The target is immunity protein 8 of a Streptomyces polymorphic toxin system: MRMNVISAVEALSDREYQRRVWIERDYPSGEYFDDFTLNVNILYDDTLVLEDPAATLGLILRSREEVEAMAQLASALNELFRGEGKEKADEEYVESPLWDVVVRSASVARRIMTGSG

The starting binder is an antibody Fv, numbered sequentially along each chain: VH: QVHLVQSGSELKKPGASVKVSCKASGYTFTDYPIKWVRQAPGQGLEWMGWIDPKIGKPAYAQGFTGRFVFSLDTSVDTAFLEISSLKTEDTGIYYCATKYYSFRLFPGSPSSGRWVWGRGTLVTVSS VL: QSVLTQPPSASGTPGQSVNISCSGSSSIIGNYNVYWYQQLPGTAPKLLIYRDNARPSGVPDRFSGSKSDTSASLAISGLRSEDEADYYCATLEYHLGRDLFGGGTKLTVL

The target site combines a helical surface, including Asn4 and residues from Thr37 to Asp46, with loops bearing Arg25, Phe33 and Lys86. All structures and binding outcomes here are computational estimates, and none has been measured. Each mutant is built from, and compared with, the best design so far, called the incumbent.

## Mutant 1

With light-chain Asn33→Met and Tyr35→Ile, predicted affinity worsens. Asn33 hydrogen-bonds to the backbone of target Asp46. Methionine still lies against that residue but cannot donate the bond, while Ile35 loses tyrosine's faint contact with it. The missing bond is a plausible cause.

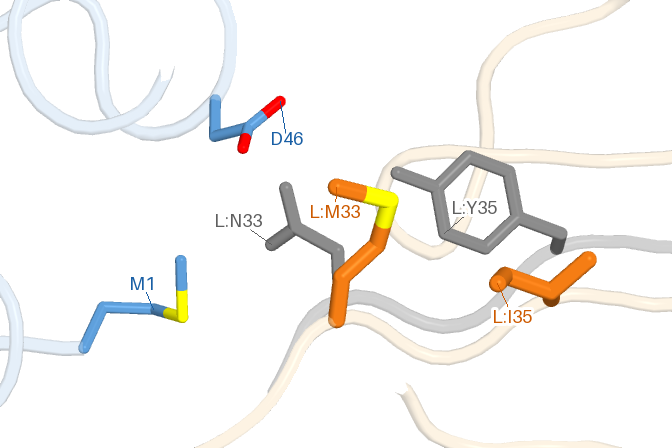
Light-chain Asn33→Met and Tyr35→Ile are shown near target Met1 and Asp46, with old side chains gray, new ones orange and target residues blue. Only one of the repeated predictions is pictured each time, with dashes for its possible hydrogen bonds; only those that persist from model to model count as bonds in the text.

## Mutant 2

Grafting heavy-chain Pro33→Phe and Leu105→Phe and light-chain Gly97→Ile onto the incumbent improves its modelled grip. Heavy-chain Phe33 and light-chain Ile97 both settle against target Phe33, which their predecessors did not engage. Heavy-chain Phe105 only grazes target Tyr44 and Lys86, and leucine's backbone hydrogen bond to Lys86 disappears. Enclosing the target's aromatic ring in nonpolar side chains may explain the gain. All three mutations are carried forward.

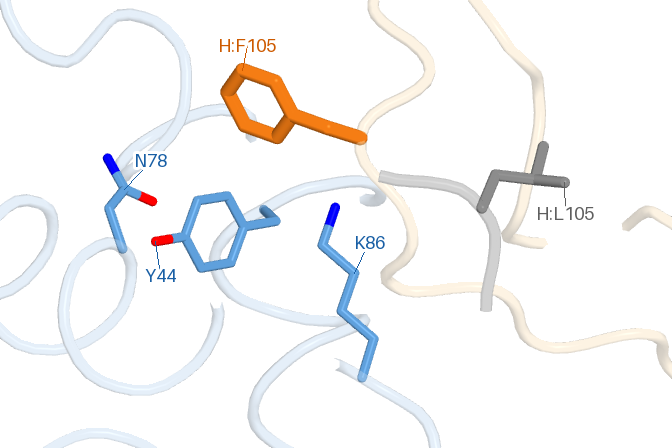
Heavy-chain Leu105→Phe is shown near target Tyr44, Asn78 and Lys86, with the old binder superimposed on the new pose.

## Mutant 3

On making heavy-chain Phe33→Leu and Phe105→Tyr, predicted binding stays put. Leucine keeps the contact with target Phe33, suggesting that nonpolar bulk suffices there. Tyr105 remains peripheral, brushing target Lys86 and Glu87. The incumbent is retained.

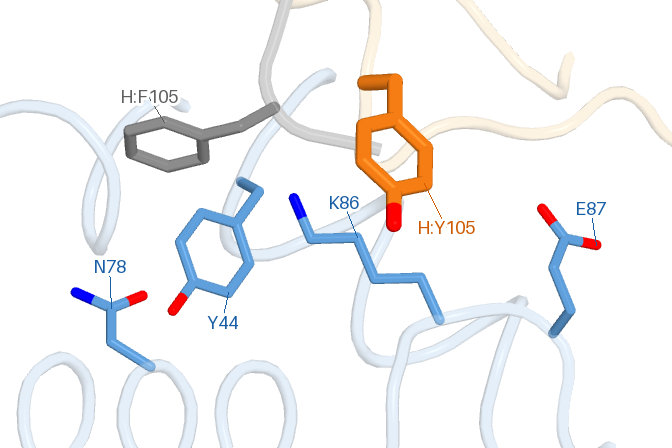
Heavy-chain Phe105→Tyr is shown with target Tyr44, Asn78, Lys86 and Glu87.

## Mutant 4

Heavy-chain Lys57→Glu with light-chain Asn31→Asp and Tyr32→Leu is expected to leave the antibody much less able to bind. Lys57 loses its hydrogen bond to the backbone of target Gly30. Asn31 bonds to target Met1 and Asn4, whereas aspartate keeps only a main-chain link to Met1. Light-chain position 32 stays marginal. Replacing hydrogen-bond donors with carboxylates probably suits this acidic target poorly.

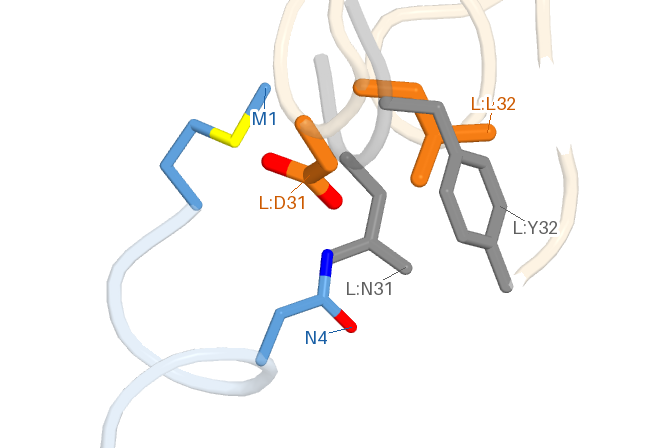
Light-chain Asn31→Asp and Tyr32→Leu are shown beside target Met1 and Asn4.

## Mutant 5

For heavy-chain Asp52→Gly and Ser112→Pro with light-chain His95→Thr, the computed result is a loss relative to the incumbent. Glycine removes a salt bridge to target Arg25, and proline a light contact with target Asn41. Thr95 keeps the main-chain pairing with target Phe33 but lacks histidine's additional bond to that backbone and its contact with target Asp34. The pose also shifts, making the cause hard to assign.

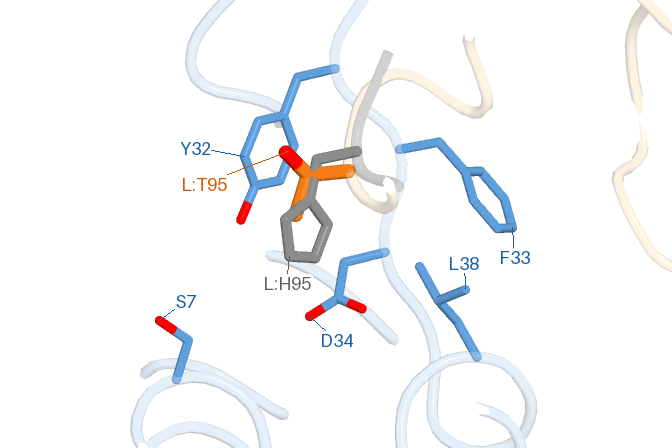
Light-chain His95→Thr is shown with target Ser7, Tyr32, Phe33, Asp34 and Leu38.

## Mutant 6

The light-chain Tyr94→Arg, His95→Leu mutant is predicted to bind far worse. Tyr94 rests against target Asn4, Ile42 and Asp46, hydrogen-bonding to the last. Arginine gives up Asp46 for bonds to target Ser7 and Asn39 and a salt bridge with Asp34. Leu95 preserves the packing but loses histidine's additional bond to target Phe33. The new polar contacts apparently cannot make up for the two lost rings.

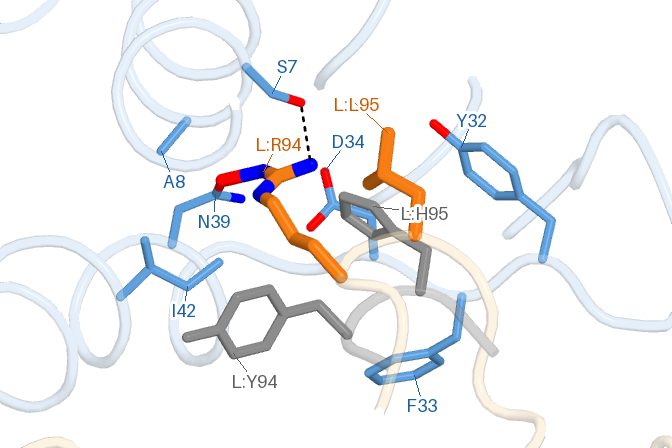
Light-chain Tyr94→Arg and His95→Leu are shown among target Ser7, Tyr32, Phe33, Asp34, Asn39 and Ile42.

## Mutant 7

With heavy-chain Phe105→Glu and light-chain Leu96→Phe and Ile97→Trp, predicted affinity falls. The larger light-chain rings extend their contacts to target Tyr32 and Leu38, respectively, but Glu105 brings a negative charge close to target Asp45. Repulsion may outweigh the added packing.

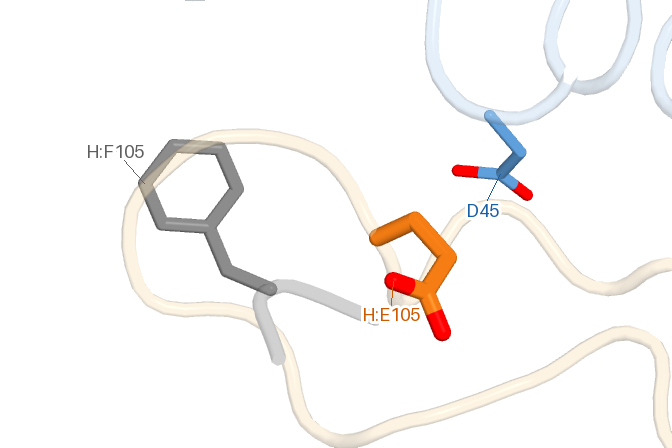
Heavy-chain Phe105→Glu is shown near target Asp45, with the old binder superimposed on the new pose.

## Mutant 8

Introducing heavy-chain Phe103→Asp and light-chain Tyr94→Phe loosens the modelled grip. Phe103 covers target Thr37, Val40, Phe81 and Lys86, a largely nonpolar patch that aspartate all but abandons. Phe94 keeps tyrosine's packing but lacks the hydroxyl that bonds to target Asp46. The uncovered patch seems the likelier cost, although neither mutation is tested alone.

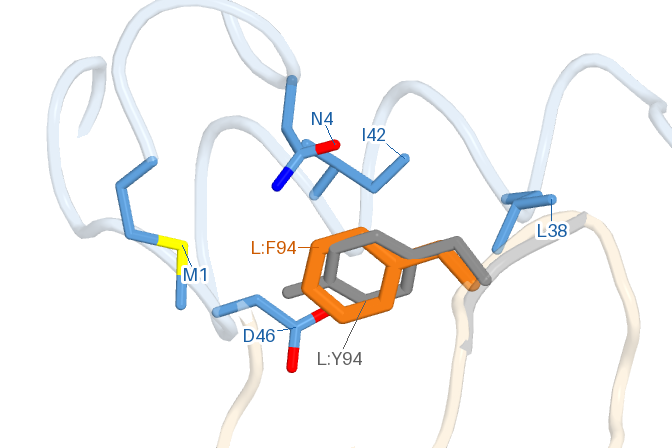
Light-chain Tyr94→Phe is shown with target Met1, Asn4, Leu38, Ile42 and Asp46.

## Mutant 9

On making heavy-chain Ser112→Asp and light-chain Tyr32→Trp, predicted binding drops sharply. Both original residues are marginal, serine skimming target Asn41 and tyrosine target Met1 and Asn4. Aspartate makes no lasting contact, tryptophan only brushes Asn4, and light-chain Asn31 loses a bond to Asn4. These small changes do not explain so large a loss.

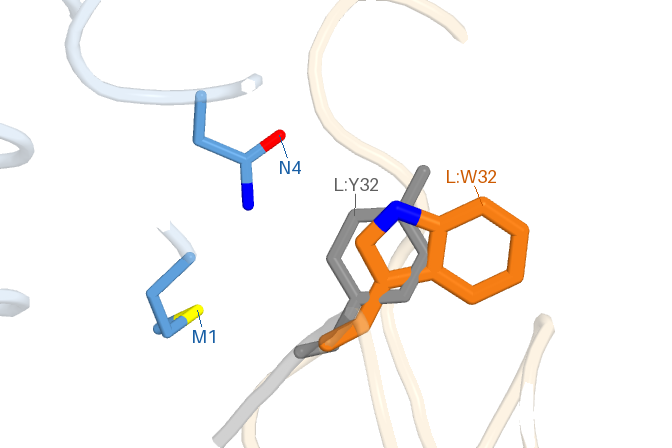
Light-chain Tyr32→Trp is shown beside target Met1 and Asn4.

## Mutant 10

Heavy-chain Ser102→Asn with light-chain Tyr35→Met and Tyr94→Glu is expected to leave the antibody far less able to bind. The mutant cannot be placed reliably, so its contacts are unknown. Ser102 and Tyr35 only skirt the incumbent's interface. Suspicion therefore falls on Glu94, which substitutes a negative charge for a ring lying against target Ile42 and Asp46.

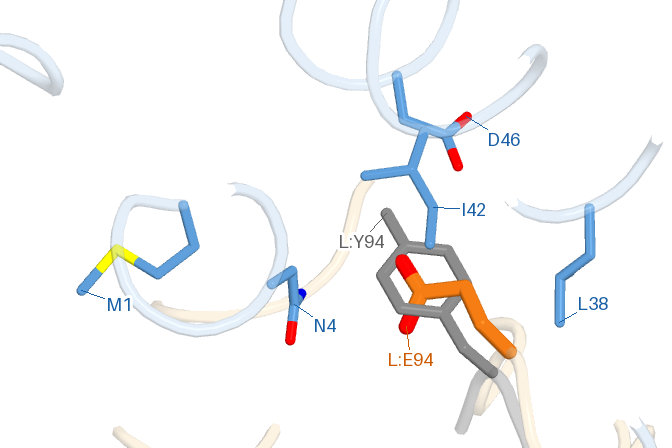
Light-chain Tyr94→Glu is shown with target Met1, Asn4, Leu38, Ile42 and Asp46.

## Mutant 11

For heavy-chain Tyr101→Phe and Gly108→Arg, the computed result is a gain over the incumbent. Phe101 stays against target Asn41 but loses tyrosine's contact with Thr37, and neither residue at position 108 steadily touches the target. The contacts do not account for the gain, though added positive charge might suit an acidic partner. Both mutations are carried forward.

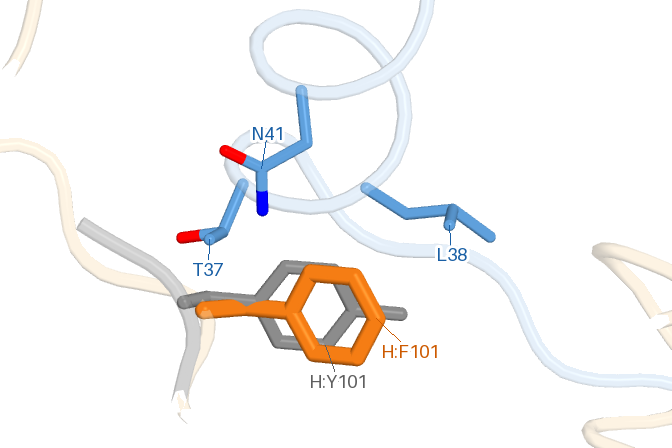
Heavy-chain Tyr101→Phe is shown with target Thr37, Leu38 and Asn41.

## Mutant 12

The mutant combining heavy-chain Phe101→Tyr and light-chain His95→Ser is predicted to bind far worse. The restored tyrosine meets target Leu38 instead of Asn41. Serine keeps the main-chain pairing with target Phe33 but loses histidine's additional bond and its packing against target Tyr32, Asp34 and Leu38. Since earlier incumbents accommodate Tyr101, losing histidine is probably the larger problem.

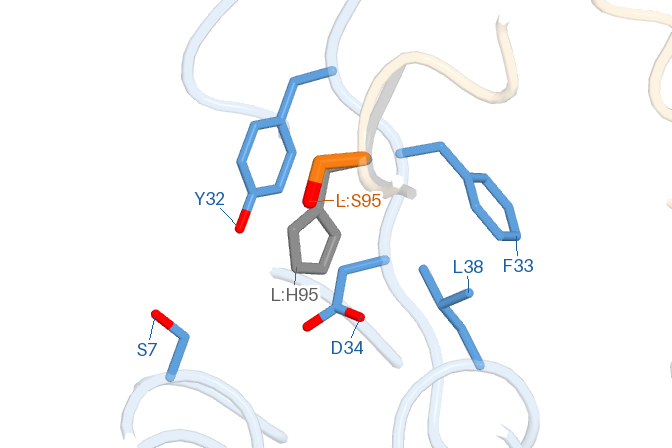
Light-chain His95→Ser is shown with target Ser7, Tyr32, Phe33, Asp34 and Leu38.

## Mutant 13

With heavy-chain Asp52→Asn and Phe106→Leu, predicted affinity is maintained. Asparagine forfeits the salt bridge to target Arg25. Leucine keeps the backbone bond to target Lys86 but loses the ring's contacts with Tyr44 and Phe81. Neither lost interaction appears essential, so the salt bridge alone is unlikely to explain mutant 5. The incumbent stands.

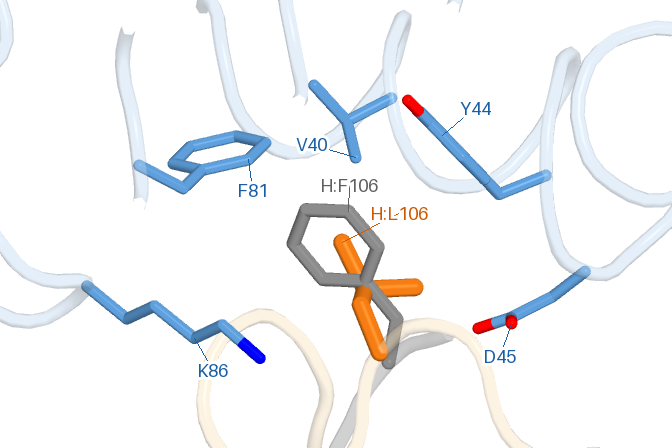
Heavy-chain Phe106→Leu is shown with target Val40, Tyr44, Asp45, Phe81 and Lys86.

## Mutant 14

Grafting light-chain Asn33→Asp and Tyr35→Gln onto the incumbent greatly loosens its modelled grip, and no dependable pose emerges. Aspartate would replace the amide that bonds to the backbone of target Asp46 with a like charge beside that residue. This echoes mutant 1, although both mutants also remove Tyr35.

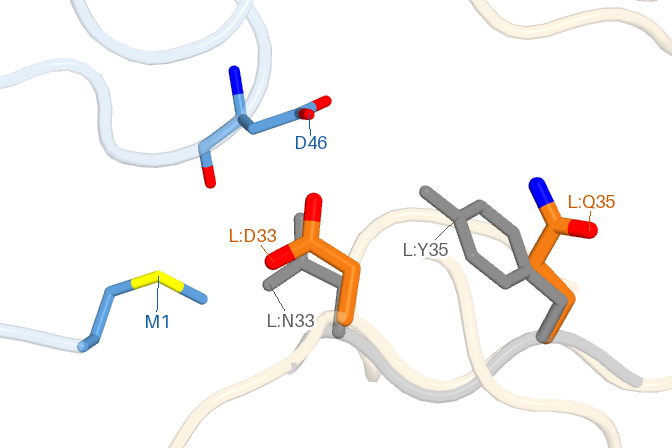
Light-chain Asn33→Asp and Tyr35→Gln are shown near target Met1 and Asp46, with the mutant superimposed on the earlier design's pose.

## What the target asks of a binder

The best design is mutant 11: VH: QVHLVQSGSELKKPGASVKVSCKASGYTFTDYFIKWVRQAPGQGLEWMGWIDPKIGKPAYAQGFTGRFVFSLDTSVDTAFLEISSLKTEDTGIYYCATKYFSFRFFPRSPSSGRWVWGRGTLVTVSS VL: QSVLTQPPSASGTPGQSVNISCSGSSSIIGNYNVYWYQQLPGTAPKLLIYRDNARPSGVPDRFSGSKSDTSASLAISGLRSEDEADYYCATLEYHLIRDLFGGGTKLTVL

It carries heavy-chain Pro33→Phe, Tyr101→Phe, Leu105→Phe and Gly108→Arg, plus light-chain Gly97→Ile. It is predicted to bind far better than the starting antibody, with a confidently modelled interface.

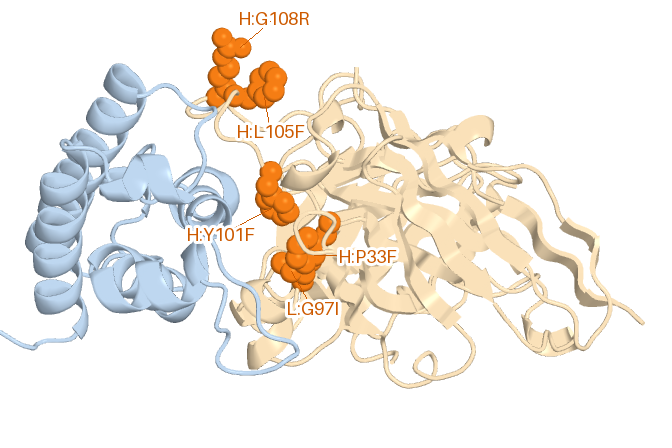
The final complex is shown with the target pale blue, the antibody pale orange and side chains that differ from the start as orange spheres.

Because every mutant combines mutations, individual roles remain inferences. The predictions favor nonpolar side chains at heavy-chain 33 and light-chain 97 around target Phe33, and phenylalanine at heavy-chain 103 near target Thr37. In the light chain, they favor Tyr94 against target Ile42 and Asp46, and His95 along target residues 32 to 34. They also favor hydrogen-bond donors facing the target's backbone, namely light-chain Asn31 and Asn33 and heavy-chain Lys57.

Heavy-chain 52, 105 and 106 appear to tolerate conservative changes. The main things to avoid are replacing light-chain Tyr94 or His95 and adding negative charge, especially near target Asp45 and Asp46. Every mutant that introduces aspartate or glutamate is predicted to bind worse.